# Mutations in a minibinder directed at a Methanocella polyferredoxin

A protein surface that mixes aromatic and aliphatic side chains with charged groups and exposed backbone poses a double problem: a binder must cover the nonpolar parts closely without burying polar groups unpaired. Here that surface belongs to a 4(4Fe-4S) polyferredoxin from Methanocella, or possibly one domain of it.

Target sequence: MARLTKNDNVCIHCHRCEAICTWAHESAFNPKRGRIIVDLEFPDVHKIRICIQCGRCADACPMDAFYQDFNLLTTSEQGIFRLDEDKCVGCGECVQVCPTNVLQFFPDIRMPRKCDFCLGEPQCVKYCPTHALSWALG

Starting minibinder, 67 residues: GYYYEIIGYDDEDNFYIYPYYDEEDKILYTLMFKDGDDPKFKDFKSLDELLDYAKKNNLKKIIEKIR

Predicted complex (target, then binder):
Amino acid sequence: MARLTKNDNVCIHCHRCEAICTWAHESAFNPKRGRIIVDLEFPDVHKIRICIQCGRCADACPMDAFYQDFNLLTTSEQGIFRLDEDKCVGCGECVQVCPTNVLQFFPDIRMPRKCDFCLGEPQCVKYCPTHALSWALG
Amino acid sequence: GYYYEIIGYDDEDNFYIYPYYDEEDKILYTLMFKDGDDPKFKDFKSLDELLDYAKKNNLKKIIEKIR
Repeated sequence: MARLTKNDNVCIHCHRCEAICTWAHESAFNPKRGRIIVDLEFPDVHKIRICIQCGRCADACPMDAFYQDFNLLTTSEQGIFRLDEDKCVGCGECVQVCPTNVLQFFPDIRMPRKCDFCLGEPQCVKYCPTHALSWALG
Repeated sequence: GYYYEIIGYDDEDNFYIYPYYDEEDKILYTLMFKDGDDPKFKDFKSLDELLDYAKKNNLKKIIEKIR
């Protein structure tokens, strides 16, 4: 099973993963639009929030707007849950149920943007300077 | 833990500057910027070194947005 994992203990809070995630999906550097979140709540918090592809967002969607993409590049038994933008009505229910609290609602487009593991080539792993993020295909 | 904010950026999301502490608790400034269609990343030991790099490479937008 394809899996993104994290080690909060070696994270140095540079926010590079957030910025490069936005670059990979929007060709812009904006860490506030990342589909990965690095929490910094001084003095206690050093947590990386990642999508675990659990599908709770899909279960909660009243429009059934999330689907599983079993693209060969991902090789996941569950696939990658992706949003069909044409079906989304902007209700935000998916954000409320995300167990890692990583799914963000983007007001400008009136819908969430969810991590898709960069279709098997996670850029956040590639650019993490301390290797706090890891990628495994199973 | 450590606290960081975005020090500089432009409204078109063409660059960002982050301070952070490395593994030896020394502060570093990461500049992320576009160079044509390619993303570029450079680390600096001080904001002054970052500004000197921006001046040498005619990155006027970065110079204007840092204060």

All structures and binding effects are computed estimates that await experimental confirmation. Each candidate is made from, and compared with, the parent sequence, meaning the best design up to that point.

## Tyr16→Gln, Lys34→Val and Pro39→Tyr

The bottom line on these mutations is poorer predicted binding. They alter binder strands 2, 3 and 4, but neither the candidate nor the starting design docks reliably, so contacts cannot explain the decline.

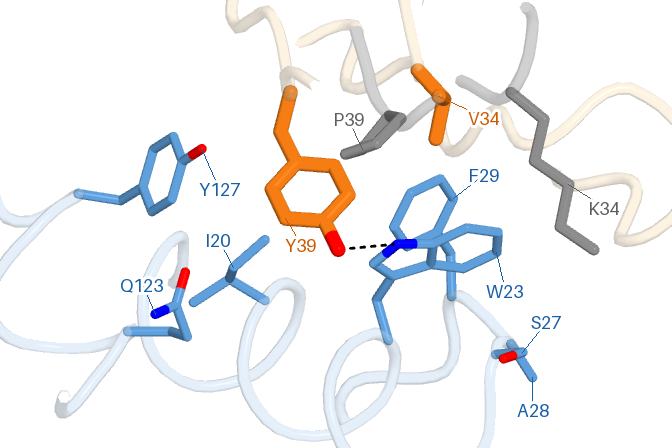
Pro39→Tyr and Lys34→Val are shown with old side chains in gray, new ones in orange, and target residues, including Ile20, Trp23, Phe29 and Tyr127, in blue. Only one of the repeated predictions is pictured each time, with dashes for its possible hydrogen bonds; some don't hold up in repeat predictions, and the text doesn't count them.

## Tyr4→Phe

According to the prediction, Tyr4→Phe makes the binder no better or worse at holding the target. Removing this hydroxyl from strand 1 leaves the binding position uncertain, and the starting design stays.

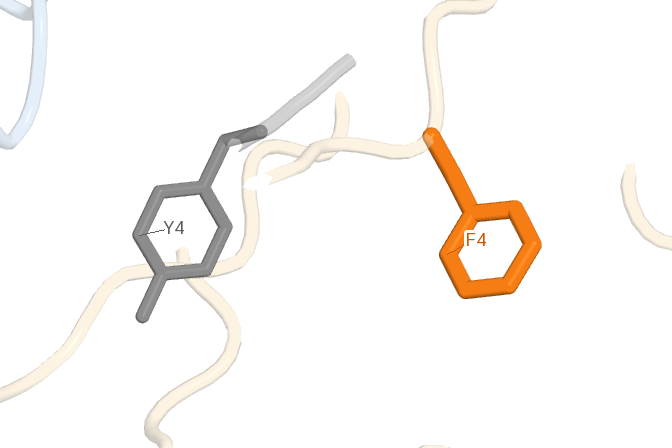
Tyr4→Phe, with the old binder laid onto the new pose and no target residue close enough to draw.

## Tyr16→Phe, Glu23→Ala and Phe41→Glu

The modelled complex bearing these mutations is likely about as tight as with the parent sequence. Position 16 stays aromatic, a loop loses a charge and strand 4 gains one. No dependable binding mode emerges, and none is kept.

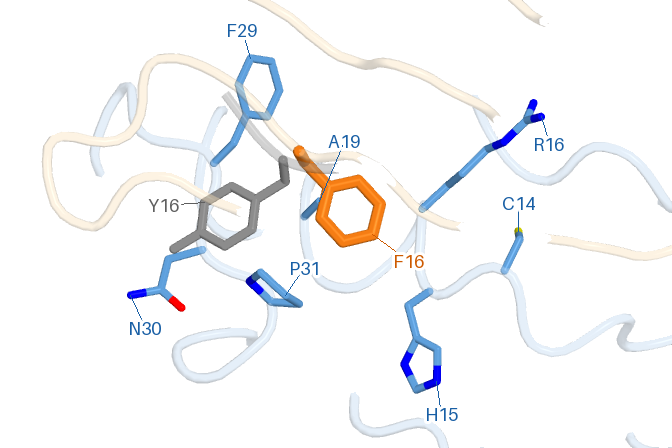
Tyr16→Phe with target residues including Ala19, Phe29 and Pro31.

## Tyr9→Lys and Tyr16→Leu

Against the target, this form is predicted to perform better than the parent sequence. A defined interface appears, in which Leu16 on strand 2 rests against target Phe29 and Pro31, nonpolar rings well suited to an aliphatic partner. Lys9 on strand 1 makes no persistent contact. Leucine is the more obvious contributor, although this candidate does not separate the mutations. Both are carried forward.

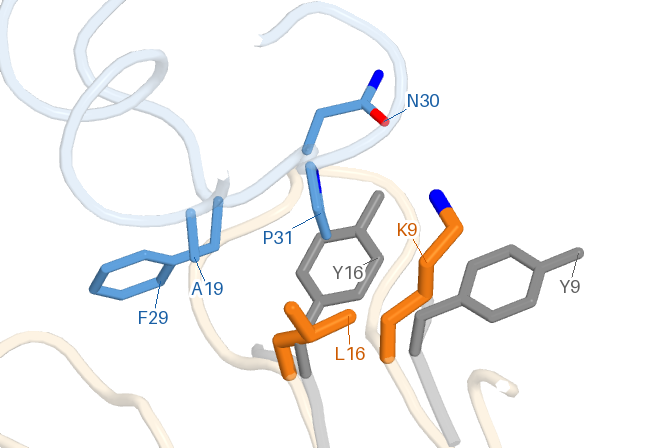
Tyr16→Leu and Tyr9→Lys with target Ala19, Phe29, Asn30 and Pro31.

## Glu12→Leu, Asp13→Ile and Phe33→Ser

These mutations are predicted to weaken binding. In the parent sequence, loop residue Asp13 lies against target Ala28, Glu12 has no lasting partner, and Phe33 on strand 3 grazes target Phe29. The candidate can no longer be placed reliably and is dropped. A greasier loop or the missing ring may unsettle the binder.

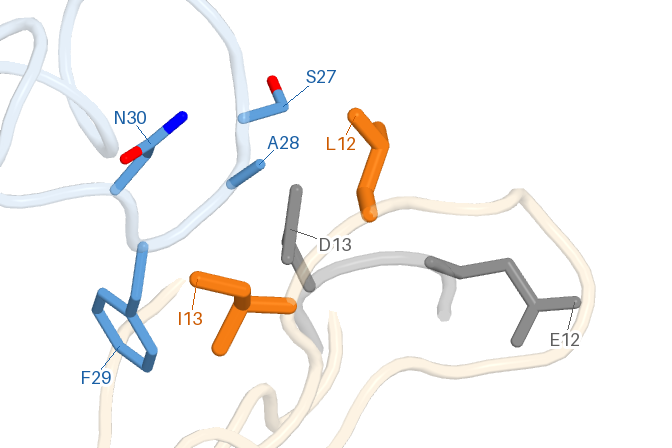
Asp13→Ile and Glu12→Leu with target Ser27, Ala28, Phe29 and Asn30.

## Met32→Ala

The computed annotation for Met32→Ala is affinity-enhancing. Methionine on strand 3 reaches target Arg16, Ala19 and Phe29, whereas alanine meets only Phe29. In exchange, the backbone of binder Pro39 gains a hydrogen bond to target Tyr127, and binder Phe41 settles against target Ala19. The smaller side chain probably lets strand 4 approach more closely. Ala32 is retained.

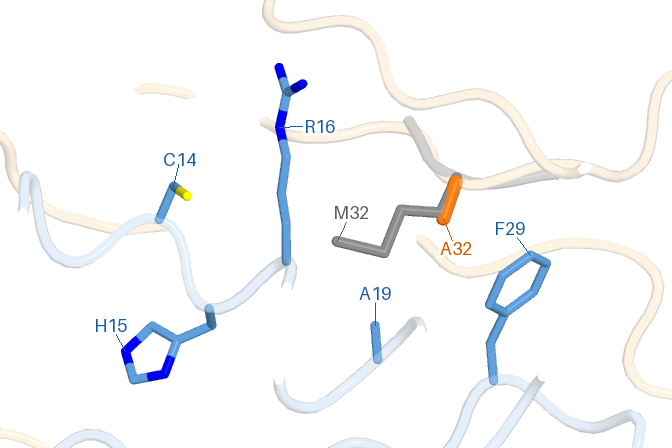
Met32→Ala with target residues including Arg16, Ala19 and Phe29.

## Ala32→Leu

For Ala32→Leu, the predicted result is poorer binding. Leucine still meets target Phe29, but the contacts just gained by Pro39 and Phe41 disappear, as does packing between binder Tyr20 and target His13. Bulk here seems to prop the surfaces apart, and alanine stays.

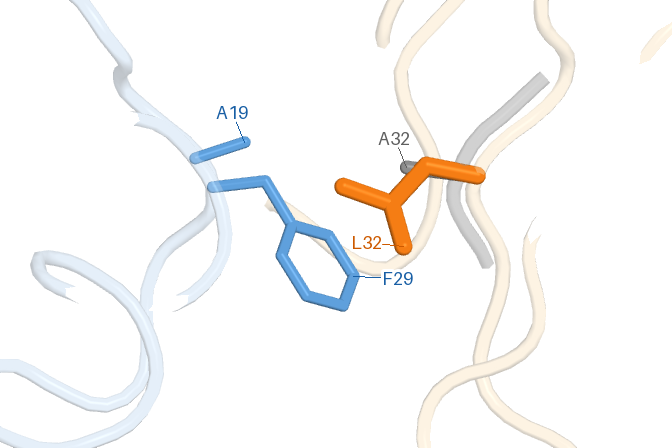
Ala32→Leu with target Ala19 and Phe29.

## Tyr21→Trp

By the prediction, Tyr21→Trp leaves the binder's hold essentially unchanged. Either ring on strand 2 only brushes target Ile12 and His13, so the larger one probably buries little extra surface. Tyrosine remains.

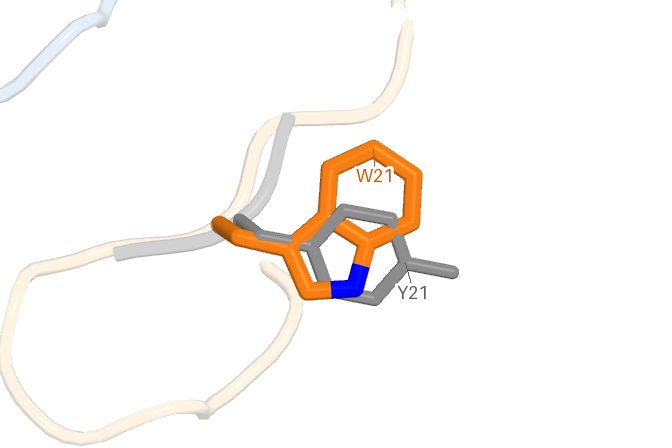
Tyr21→Trp, with no target residue near enough to draw.

## Phe41→Ile

The complex bearing Phe41→Ile is expected to be about as tight as before. Isoleucine on strand 4 preserves contact with target Arg16, Ile20 and Tyr127 but not Ala19, and binder Pro39 stops packing against Tyr127. A branched hydrophobic group appears adequate here, but it is not adopted.

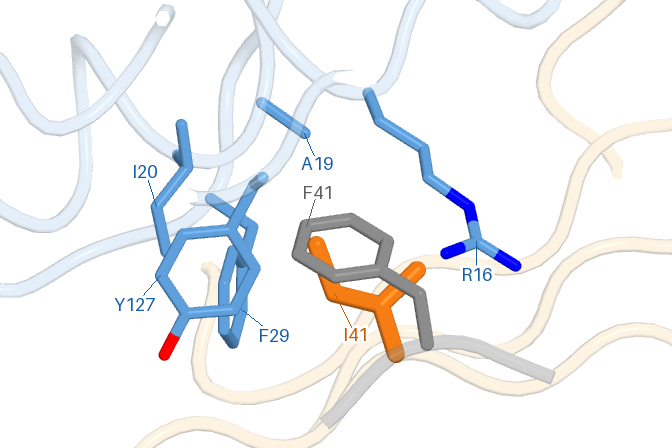
Phe41→Ile with target Arg16, Ala19, Ile20, Phe29 and Tyr127.

## Pro19→Arg

The Pro19→Arg form outperforms the parent sequence in the prediction. Neither residue engages the target steadily, so contacts do not explain the gain. Proline lacks the amide hydrogen used in sheet pairing, and replacing it may regularize strand 2. Arg19 is carried forward.

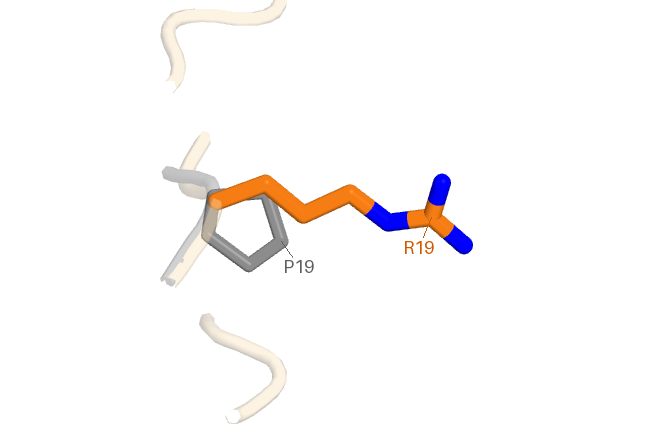
Pro19→Arg, with no target residue within drawing range.

## Asn14→His and Phe41→Tyr

In the computation, this pair weakens binding. His14 on strand 2 keeps the contact with target Trp23 and adds a hydrogen bond to the backbone of target Ser27. Tyr41 keeps phenylalanine's partners and bonds to the backbone of target Ile20. The new bonds may not repay the cost of stripping water from polar groups, though neither mutation can be blamed alone. Both are discarded.

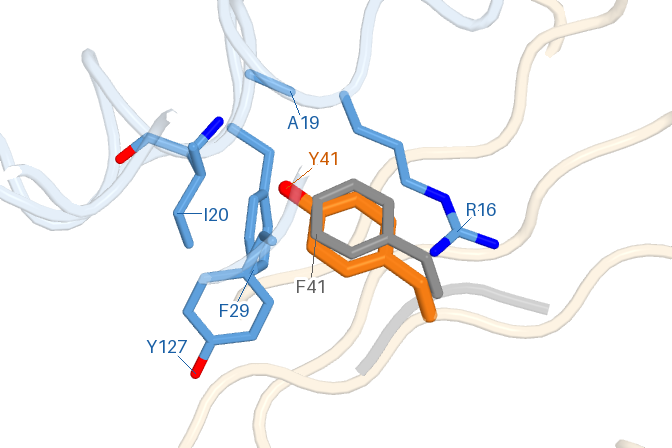
Phe41→Tyr with target Arg16, Ala19, Ile20, Phe29 and Tyr127.

## Leu16→Tyr

Leu16→Tyr is annotated as strongly affinity-reducing in the prediction. Tyrosine touches target Asn30 as well as Phe29 and Pro31, yet its long, rigid ring presumably fits less well. This reversal isolates position 16 and supports leucine's role in the earlier gain, consistent with the lack of improvement in candidates containing Gln16 or Phe16. Leucine stays.

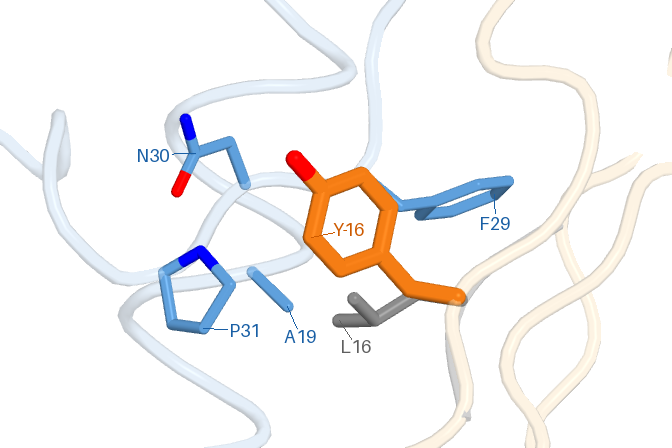
Leu16→Tyr with target Ala19, Phe29, Asn30 and Pro31.

## Tyr3→Glu and Phe15→His

The net prediction for this pair is that binding is unaffected. Loop residue 3 trades packing against target Leu40 and Phe42 for a glancing contact with Leu40, and residue 15 loses its marginal touch on target Phe29. A new hydrogen bond from binder Tyr4 to the backbone of target Lys32 may compensate. Neither mutation is kept.

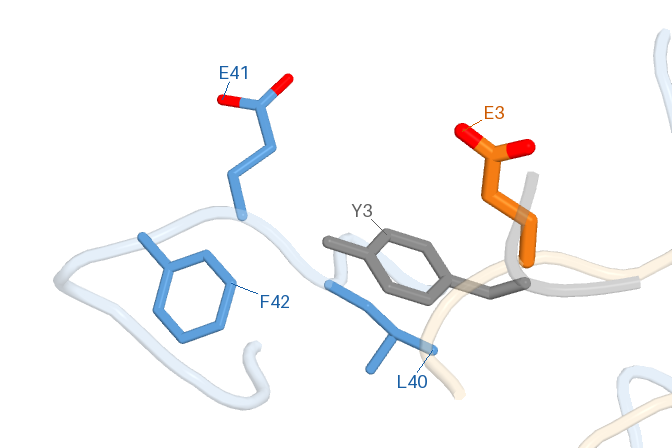
Tyr3→Glu with target Leu40, Glu41 and Phe42.

## Ala32→Leu in the Arg19 background

According to the prediction, Ala32→Leu now makes the binder far worse at holding the target. Leucine again contacts target Phe29 while binder Phe41 loses target Ala19, reinforcing the inference that position 32 has little room. Alanine is retained.

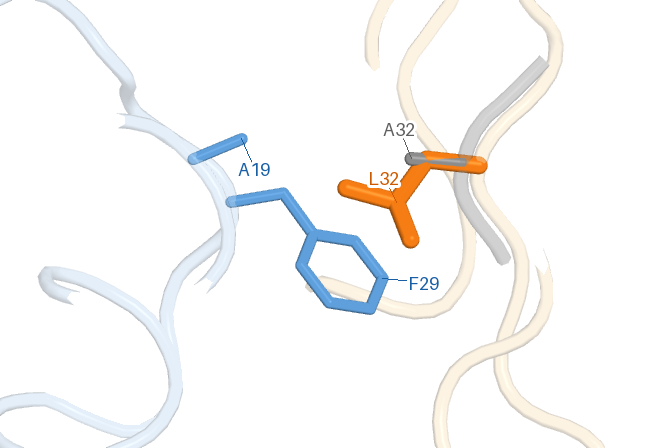
Ala32→Leu with target Ala19 and Phe29.

## Tyr2→Pro, Tyr3→Pro and Asn14→Lys

The modelled complex bearing these mutations is likely tighter than with the parent sequence. Position 2 remains without a steady partner, while Pro3 keeps target Leu40 and exchanges Phe42 for His15. Lys14 still lies against target Trp23, a good match for its long hydrocarbon stem, and adds a hydrogen bond to the backbone of target Ser27. Binder Tyr4 also bonds to the backbone of target Lys32. Similar bonds arise in earlier candidates without a gain, so they may not explain this one. All three mutations are carried forward together.

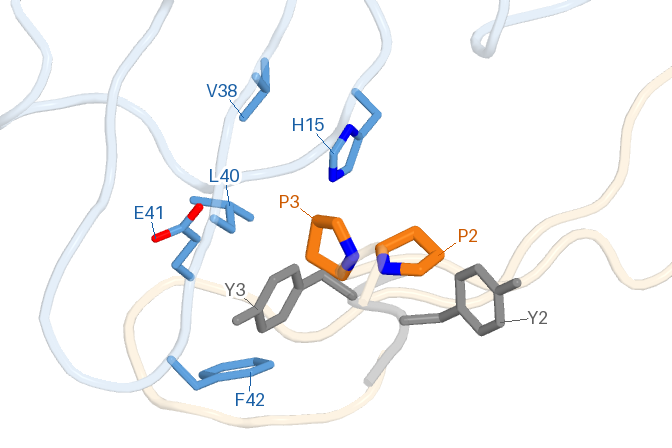
Tyr3→Pro and Tyr2→Pro with target residues including His15, Leu40 and Phe42.

## Asp13→Gly and Glu23→Lys

This form is predicted to perform on a par with the parent sequence. Gly13 gains a backbone-to-backbone hydrogen bond with target Phe29. Loop residue 23, previously only skimming the target, bonds to the backbone of its Asn9 and packs against its Ile12 and His13. Binder Pro3 loses target His15, possibly offsetting these additions. The pair is not adopted.

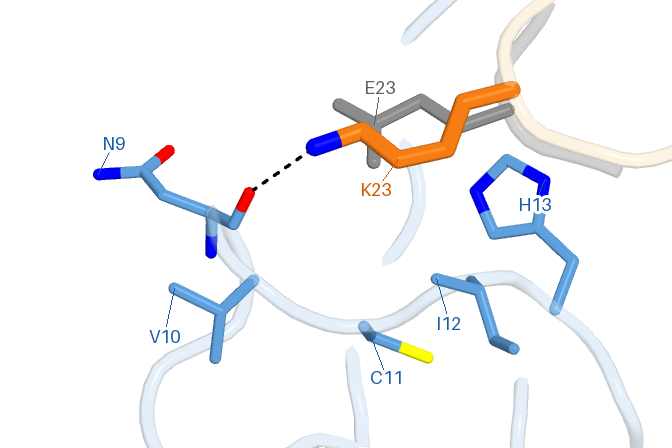
Glu23→Lys with target residues including Asn9, Ile12 and His13.

## Asp11→Leu and Tyr20→Thr

These mutations are computed to weaken binding greatly. Loop residue 11 shifts from grazing target Ala28 to resting on Asn30. On strand 2, the shorter Thr20 keeps target Cys14 but loses His13. Binder Pro3 and Tyr18 also lose target His15, and the Tyr4 hydrogen bond disappears. Removing the ring plausibly loosens this whole region, although Leu11 may contribute. Both are rejected.

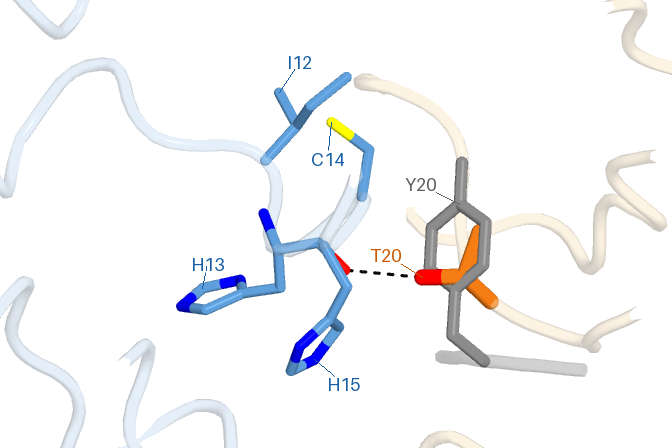
Tyr20→Thr with target Ile12, His13, Cys14 and His15.

## Glu12→Asp, Glu23→Lys and Asp48→Lys

The predicted annotation for this set is affinity-reducing. Lys23 again bonds to the backbone of target Asn9 and meets His13, while binder positions 12 (loop) and 48 (helix 1) lack steady contacts before and after. The contacts do not account for the loss, and the parent sequence stands.

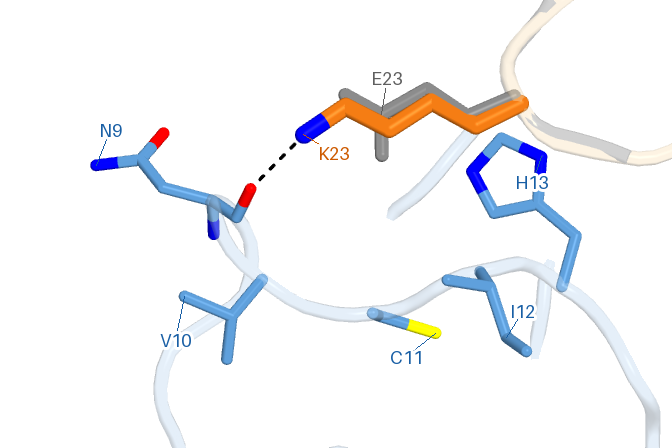
Glu23→Lys with target residues Asn9 through His13.

## The resulting design

The best design carries Tyr2→Pro, Tyr3→Pro, Tyr9→Lys, Asn14→Lys, Tyr16→Leu, Pro19→Arg and Met32→Ala. It is predicted to bind far better than the start, through a confidently modelled interface.

Final sequence: GPPYEIIGKDDEDKFLIYRYYDEEDKILYTLAFKDGDDPKFKDFKSLDELLDYAKKNNLKKIIEKIR

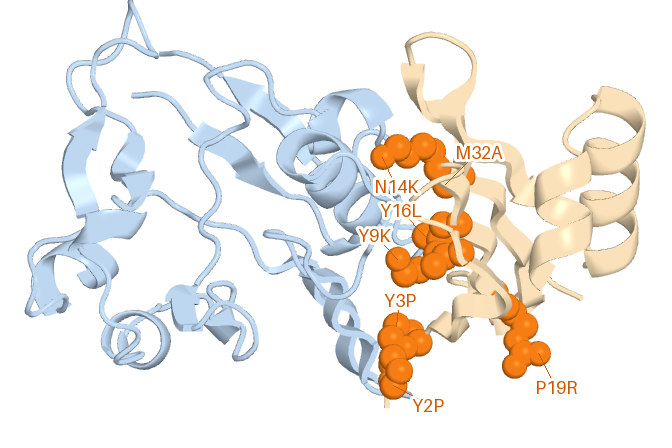
The whole final complex, with the target pale blue, the binder pale orange and side chains that differ from the start as orange spheres.

## What this target wants from a binder

The predictions favor a close-fitting nonpolar sheet face around target Phe29: leucine at binder position 16, a small alanine at 32, and phenylalanine or isoleucine at 41. Binder Pro39 extends this face across target Ile20, Trp23 and Tyr127.

Around that core, the favored design lays binder Tyr4, Tyr18 and Tyr20 along the target's His13–His15 loop, with Tyr4 and Tyr18 also hydrogen bonding to target backbone. Binder Pro3 covers target His15 and Leu40, binder Lys14 and Lys34 meet target Trp23, and binder Asp43 forms a salt bridge with target Arg16, although most of these roles are not tested individually. Away from the contacts, arginine is favored over proline at binder position 19.

The predictions argue most clearly against tyrosine at 16 and methionine or leucine at 32. With less certainty, because other mutations accompany them, they disfavor threonine at 20 and tyrosine at 41. Added hydrogen bonds do not reliably improve predicted binding, whereas side chains sized to fit around target Phe29 appear to.